Interviewer: The target is a STAS domain-containing protein from Paracoccaceae: MVSGISLPENLDLGGASAFAEQLLGLRGENLGLDASAVQRLSGVGLEVLVAAALQWRADGKALEIIGWSEAALQALETLGASPSELFDEV

The starting antibody Fv is: VH: QVQLLESGGKLVKPGGSLRLSCAASGFTSDVYYDIWIRQAPGKGLEWISYIGVSENLKIYADSLMGRFTISRDNAKNSLYLQMNSLRTEDTAVYYCARREVGKGRIIIGGPRPDHWGQGTLVTVSS VL: DIVMTQSPLSLPVTPGEPASISCRSSQSLLDVFGKNYLEWYLQKPGQSPQLLIYLASKRASGVPDRFSGSGSGTDFTLKISRVEAEDAGVYYCMQNLRFPFTFGGGTKVEIK

Predicted starting complex, target first:
């Protein structure tokens, strides 16, 4: 059971734009996001997440995305995501 | 030196309630996440709850069936676990655990706590 | 849920000899970025658990180099090259790729 802000089910053309606007309003604080509901993730959706990662990094704040759905992980693989400079492993 | 110290564990009857506390000290980062993990007597470890770098993100094991609530008061350097409708199966040593993370970093992995408290025993028995 | 299975359940070891502990997951722990979300913990008698290895193979700060982790996907191994008396305790693997995060059943290492 998860309580918090969720990524939308649909991170594609329309959904990605709306979510990008939501993220802009949340800047300035650490932020936690639940990725468990994602069913579709497009290249535009990935671009929104990468842009958010770079923005929180520039703001000096933490952004965590946890609970990635199976669908979202498959989409990341299909899109050839290369996250090494954006993801904190230590 | 960093320290986590749990308190509040005691004997309670089934159906009762109990709040556990975890006092944190000596941490240098103000960005961290916290976890409650329990261990029934003679058994292995079970993750039960998570509170993220932002207090807006809370995750619970489904086995808790909504009976427990995690919270954190950063002004008091304290983490809490409110336990309601306690069952004999909740008898365990309860650990709090923490990982400090860097500012300007994105966290993708699940919980990787570096620091654990010493535990507090909750006994649920008639 | 990802089930974590450890073997052996108990491992008596003579000081100075090597030890090897196996952990298997019911699903791959390898993410799209090439990382294995597998950790090893040690719980010494009467103590809380401590992190030894993260991302399958990286030693946590202060952990001696006699501890090494290896493996990928579903099969993982913790090795202790020369067991010392202070290494006694219960070793747990844990996956932190997918919610809920789950532990193996533990391997008790006893010094003989």
């Amino acid at each position: 059971m998860v309580s918090g802000i969720s990524l939308p089910e649909n991170l594609d053309l329309g959904g990605a734009s709306a979510f990008a606007e939501q993220l802009l309003g949340l800047r300035g604080e650490n932020l936690g996001l639940d990725a468990s509901a994602v069913q579709r993730l497009s290249g535009v959706g990935l671009e929104v997440l990468v842009a958010a990662a770079l923005q929180w990094r520039a703001d000096g704040k933490a952004l965590e995305i946890i609970g990635w759905s199976e669908a979202a992980l498959q989409a990341l693989e299909t899109l050839g995501a290369s996250p090494s400079e954006l993801f904190d492993e230590v | 030196q960093v320290q986590l110290l749990e308190s509040g564990g005691k004997l309670v009857k089934p159906g009762g309630s109990l709040r556990l506390s975890c006092a944190a000290s000596g941490f240098t980062s103000d960005v961290y996440y916290d976890i409650w993990i329990r261990q029934a007597p003679g058994k292995g470890l079970e993750w039960i709850s998570y509170i993220g770098v932002s207090e807006n993100l809370k995750i619970y094991a489904d086995s808790l069936m909504g009976r427990f609530t995690i919270s954190r008061d950063n002004a008091k350097n304290s983490l809490y676990l409110q336990m309601n409708s306690l069952r004999t199966e909740d008898t365990a040593v309860y650990y709090c655990a923490r990982r400090e993370v860097g500012k300007g970093r994105i966290i993708i992995g699940g919980p990787r706590p570096d620091h654990w408290g010493q535990g507090t025993l909750v006994t649920v028995s008639s | 849920d990802i089930v974590m299975t450890q073997s052996p359940l108990s491992l008596p070891v003579t000081p100075g000899e090597p030890a090897s502990i196996s952990c298997r997951s019911s699903q791959s722990l390898l993410d799209v970025f090439g990382k294995n979300y597998l950790e090893w913990y040690l719980q010494k008698p009467g103590q809380s658990p401590q992190l030894l290895i993260y991302l399958a193979s990286k030693r946590a700060s202060g952990v001696p180099d006699r501890f090494s982790g290896s493996g990928s996907g579903t099969d993982f191994t913790l090795k202790i090259s020369r067991v010392e008396a202070e290494d006694a305790g219960v070793y747990y693997c844990m996956q932190n790729l997918r919610f809920p995060f789950t532990f193996g059943g533990g391997t008790k290492v006893e010094i003989k």

Designer: All structures and binding effects here are computational predictions, with no experimental measurements behind them.

Interviewer: Numbering each chain sequentially, what does heavy V53F + R105K + I108T do?

Designer: The modelled interaction gets stronger, so this becomes the current lead. In CDR-H2, the larger F53 adds packing against target L63. In CDR-H3, K105 gains a backbone hydrogen bond to that residue, while T108 trades packing on target W68 for hydrogen bonds to W68 and the I65 backbone. Its hydroxyl seems well placed, though no mutation can take sole credit.

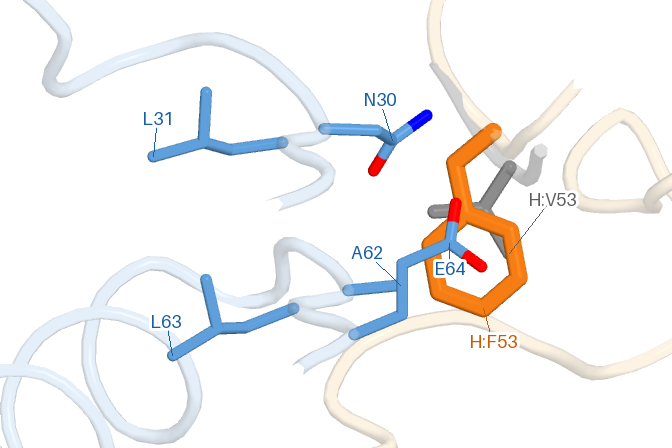
Heavy V53F near target A62, L63 and E64, with the old side chain gray, the new one orange and the target blue. These views use one predicted model apiece and draw its polar contacts as dashes; a bond that most other predictions lack is treated as absent in the text.

Interviewer: And heavy S54D + I106Y with light F99Y?

Designer: That ranks worse. Y106 hydrogen-bonds to target A53 and R57 but loses I106's backbone bonding with target D88, perhaps because the ring is too bulky. Light Y99 gains a hydrogen bond to target S36 and stops packing on I66. Heavy D54 makes little contact.

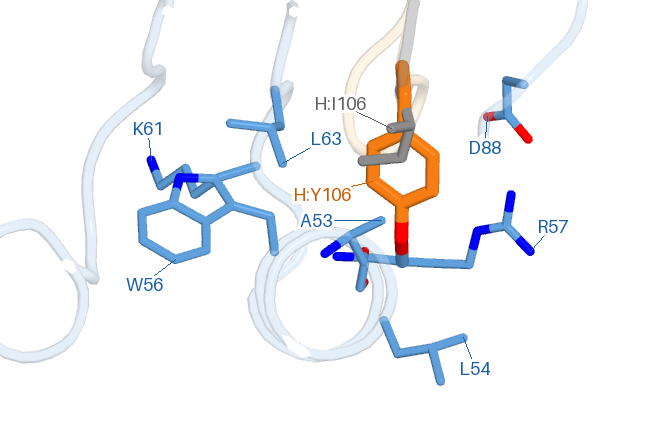
Heavy I106Y among target A53, R57, L63 and D88.

Interviewer: What about heavy Y33Q + I106V with light V32I?

Designer: A predicted gain, and it becomes the current lead. Heavy Q33 in CDR-H1 hydrogen-bonds to target E64, which the tyrosine only grazed; an amide is a natural partner for a carboxylate. V106 gives up target W56 but keeps its other packing and the D88 backbone bonding. Light I32 extends to target L76.

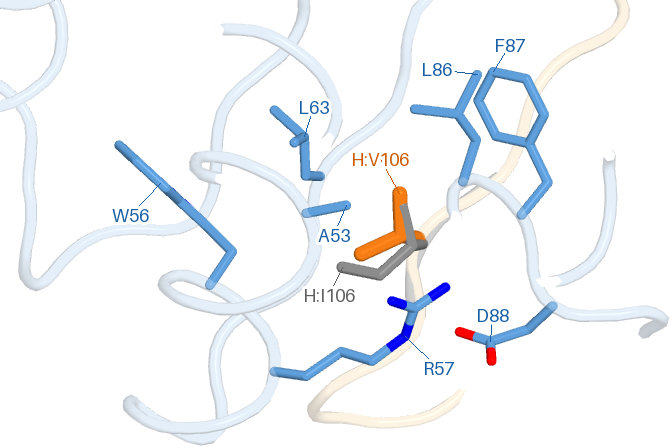
Heavy I106V beside target A53, W56, L63 and F87.

Interviewer: How does heavy T28S + S54N + K105G fare?

Designer: It is expected to be a much weaker binder. G105 keeps the backbone bond to target L63 but has no side chain to rest on D88 and V90, and glycine may loosen the loop. Heavy N54 picks up packing on target N30, while position 28 stays off the interface.

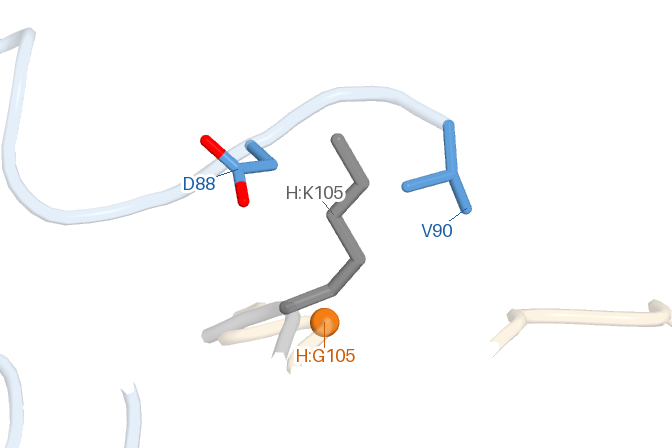
Heavy K105G with target D88 and V90.

Interviewer: Take heavy K58I + T108V with light F99A.

Designer: The modelled interaction gets far weaker. Valine resembles threonine in shape but lacks the hydroxyl, and the side-chain hydrogen bonds to target I65 and W68 go. Light A99 loses all the ring's packing, including target V2 and I66. Heavy I58 retains its backbone bond to target S3.

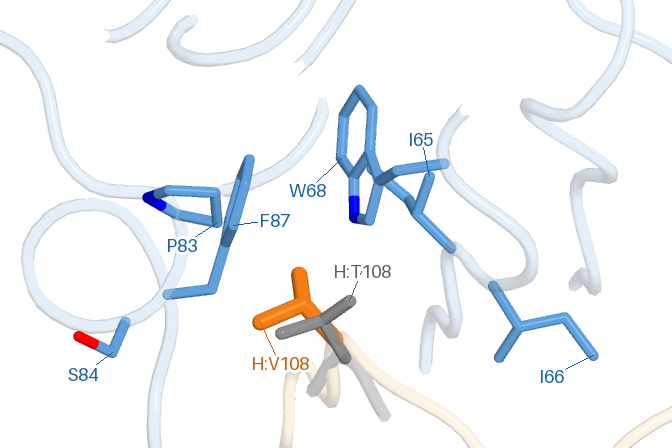
Heavy T108V near target I65, W68 and F87.

Interviewer: What happens with heavy S54V + G104L and light R98S?

Designer: A large predicted loss. Heavy V54 adds packing around target S3 and N30, and L104 against R57, yet heavy K58 and Y60 lose their backbone bonds to target S3 and M1. The added bulk may dislodge that pairing. Light S98 swaps packing on target E70 for a bond to the W68 backbone.

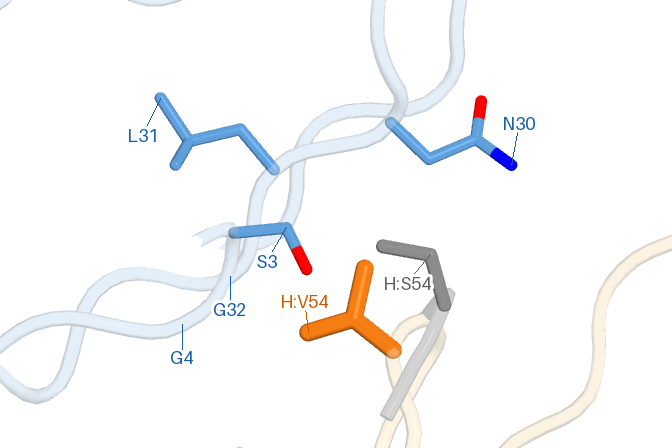
Heavy S54V beside target S3, N30 and L31.

Interviewer: And heavy K58T + G102P with light L97Y?

Designer: This ranks better and is carried forward as the current lead. Heavy P102 packs on target V90 and may stiffen CDR-H3. Light Y97 reaches target L73, where the leucine had only brushed G67. Heavy T58 preserves the bond to target S3, and nearby heavy S54 now bonds to the target G32 backbone.

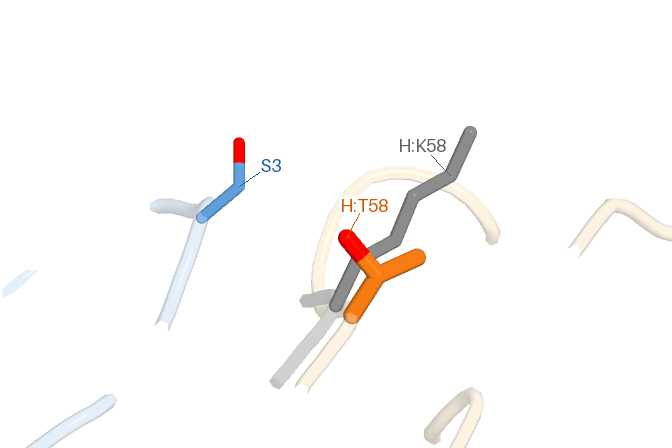
Heavy K58T next to target S3.

Interviewer: What comes of heavy G52R + G104K with light I32L?

Designer: It ranks far worse, with no reliable binding arrangement predicted. In the current lead, heavy G52 lies by target E64 and G104 by the target's G60 to A62 stretch. Long side chains may not fit there, but the new contacts cannot be read, including whether light L32 still reaches target L76.

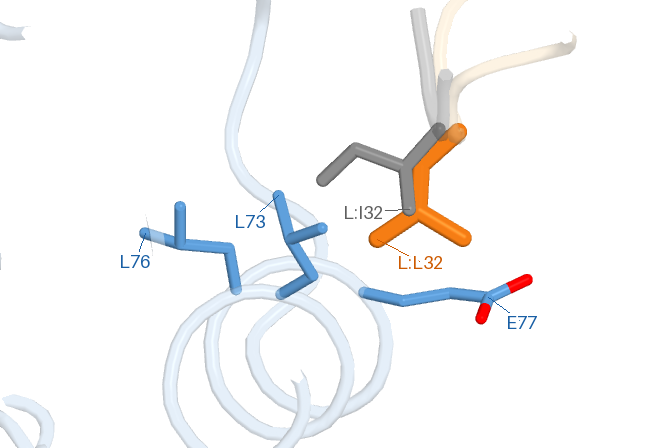
Light I32L, overlaid on the earlier pose, with target L73, L76 and E77.

Interviewer: How about heavy F53Y + L57V + I107V?

Designer: This is computed to be highly unfavorable, and its placement on the target is uncertain. All three original residues pack on target E64, and I107 also pairs with the L63 and I65 backbone. Even conservative changes may upset that fit, though the cause is unresolved.

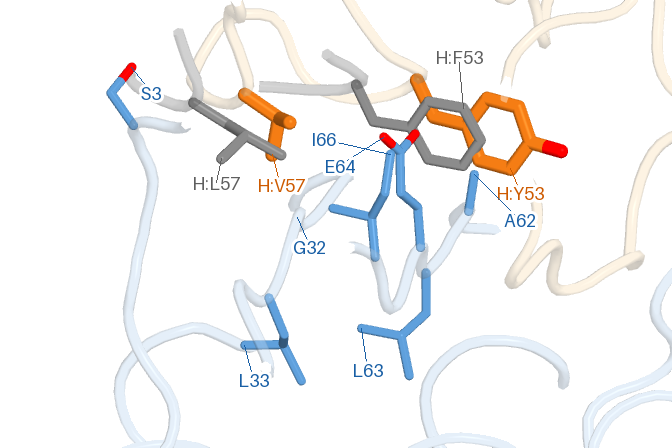
Heavy F53Y and L57V around target A62, E64 and I66.

Interviewer: And heavy G52F + T58I + G104Q?

Designer: Predicted binding is far weaker, again without a trustworthy pose. Both glycines gain side chains once more, which suggests crowding at one or both. The effect of I58 cannot be separated out.

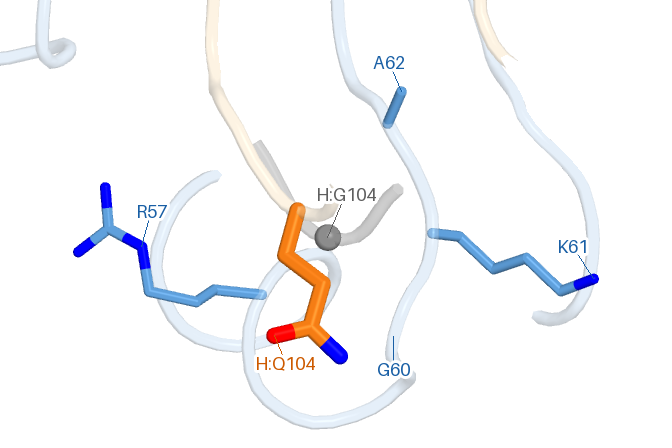
Heavy G104Q near target R57, G60, K61 and A62.

Interviewer: What does heavy D30V + T108V with light Y97F give?

Designer: A large predicted loss. Each mutation removes a polar group. Heavy V30 cannot make the aspartate's hydrogen bond to target N30, V108 retains only its packing on target F87, and light F97 hardly reaches target L73.

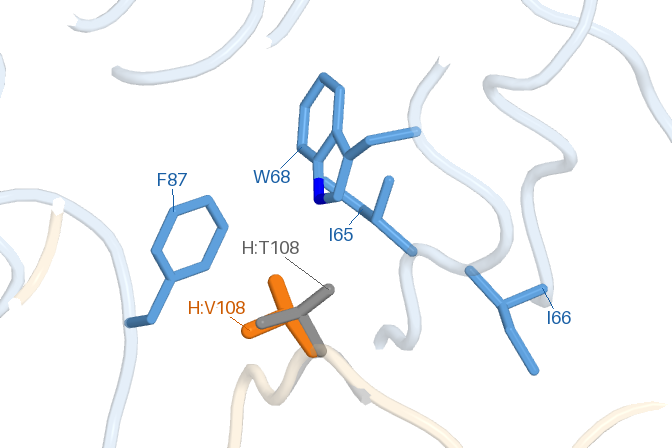
Heavy T108V with target I65, W68 and F87.

Interviewer: Consider heavy R99Y + T108N with light I32V.

Designer: The modelled interaction weakens sharply. Heavy Y99 loses the arginine's bond to the backbone of target V90, the chain's last residue. N108 is polar, yet packs on target P83 without reproducing threonine's bonds, so geometry probably matters too. The shorter light V32 lets go of target L76.

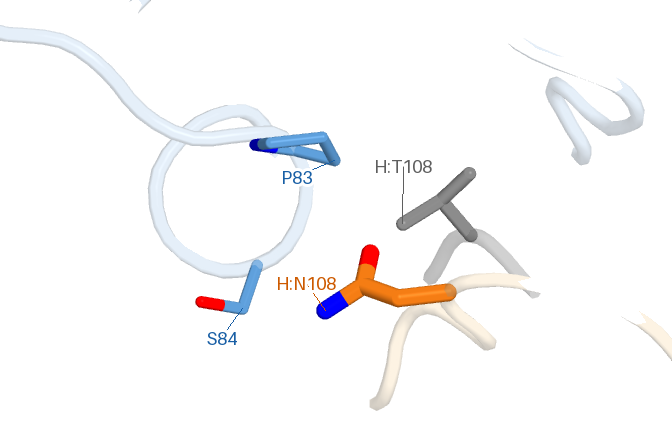
Heavy T108N near target P83 and S84, with the old binder overlaid on the new pose.

Interviewer: Then heavy P102M + T108L with light F33S?

Designer: It is expected to bind much more weakly. Heavy M102 leaves target V90, and L108 offers only packing where threonine also made hydrogen bonds. Light S33 is too small to replace the ring that covered target A81, P83 and F87. Light K35 also loses its salt bridge to target E89.

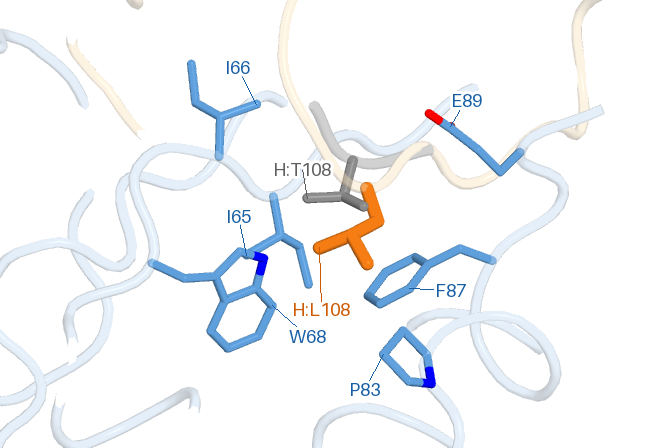
Heavy T108L among target W68, P83 and F87.

Interviewer: What about heavy D30N + G109R with light R98V?

Designer: That ranks far worse, and the pose moves. Light V98 cannot form the salt bridge to target E70, and heavy N30 loses the hydrogen bond to target N30. Heavy R109 finds no firm partner, so its bulk may contribute to the shift.

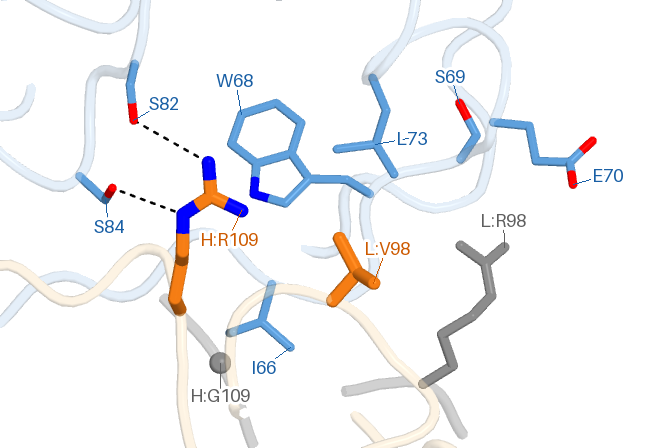
Heavy G109R and light R98V near target I66, E70 and L73.

Interviewer: And heavy Y50L + I107L with light R98H?

Designer: The combination is computed to be strongly unfavorable. Heavy L50 loses the tyrosine's hydrogen bond to target E64 and most of its contact with I66. L107 keeps its backbone pairing but packs on target D88 and V90 instead of E64. Light H98, shorter and mostly neutral, loses the target E70 salt bridge.

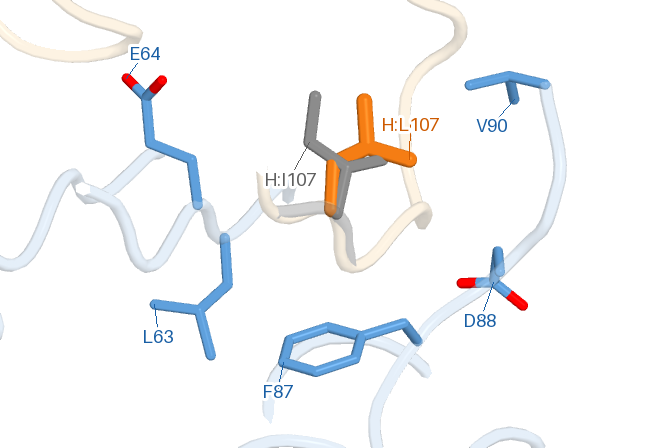
Heavy I107L with target E64, D88 and V90.

Interviewer: How does heavy S54T + T58S + T108Y do?

Designer: Its modelled interaction is far weaker. T54 packs on target N30 instead of bonding to G32, while S58 keeps the bond to target S3. Y108 reaches target L73, but its hydroxyl sits much farther out than threonine's, and the bonds to target I65 and W68 disappear.

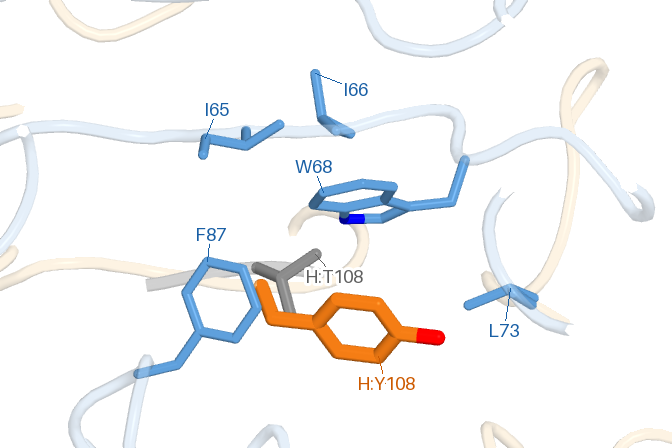
Heavy T108Y among target W68, L73 and F87.

Interviewer: Which design comes out best overall?

Designer: The current lead, with heavy Y33Q + V53F + K58T + G102P + R105K + I106V + I108T and light V32I + L97Y. It ranks far better than the start, and its interface is confidently predicted.

Its sequence is: VH: QVQLLESGGKLVKPGGSLRLSCAASGFTSDVYQDIWIRQAPGKGLEWISYIGFSENLTIYADSLMGRFTISRDNAKNSLYLQMNSLRTEDTAVYYCARREVPKGKVITGGPRPDHWGQGTLVTVSS VL: DIVMTQSPLSLPVTPGEPASISCRSSQSLLDIFGKNYLEWYLQKPGQSPQLLIYLASKRASGVPDRFSGSGSGTDFTLKISRVEAEDAGVYYCMQNYRFPFTFGGGTKVEIK

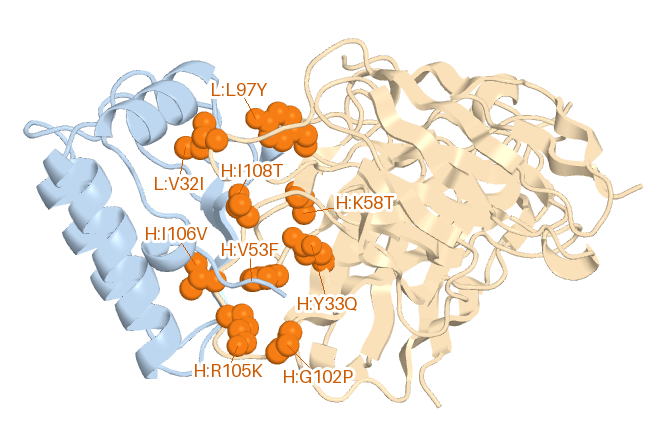
The final complex, with the target pale blue, the binder pale orange and the changed side chains as orange spheres.

Interviewer: What does this target want from a binder?

Designer: The predictions favor backbone pairing: heavy 105 and 107 with target L63 and I65, heavy 106 with target D88, and heavy 58 and 60 with target S3 and M1. They favor a compact aliphatic residue at heavy 106 and threonine at 108, whose hydroxyl can bond to target I65 and W68.

For the target's acids, they favor hydrogen-bond donors, heavy Q33 and Y50 at E64, and positive charges, light R98 at E70 and K35 at E89. Nonpolar packing comes from heavy F53 on target A62 and L63, heavy P102 on target V90, and light I32, F33, Y97 and F99 across target L76, F87, L73 and I66, respectively.

They disfavor replacing heavy T108 or light R98, stripping away the aromatic rings, and adding bulk at heavy G52, G104 or G109. Since mutations always came in groups, each single-position preference remains an inference.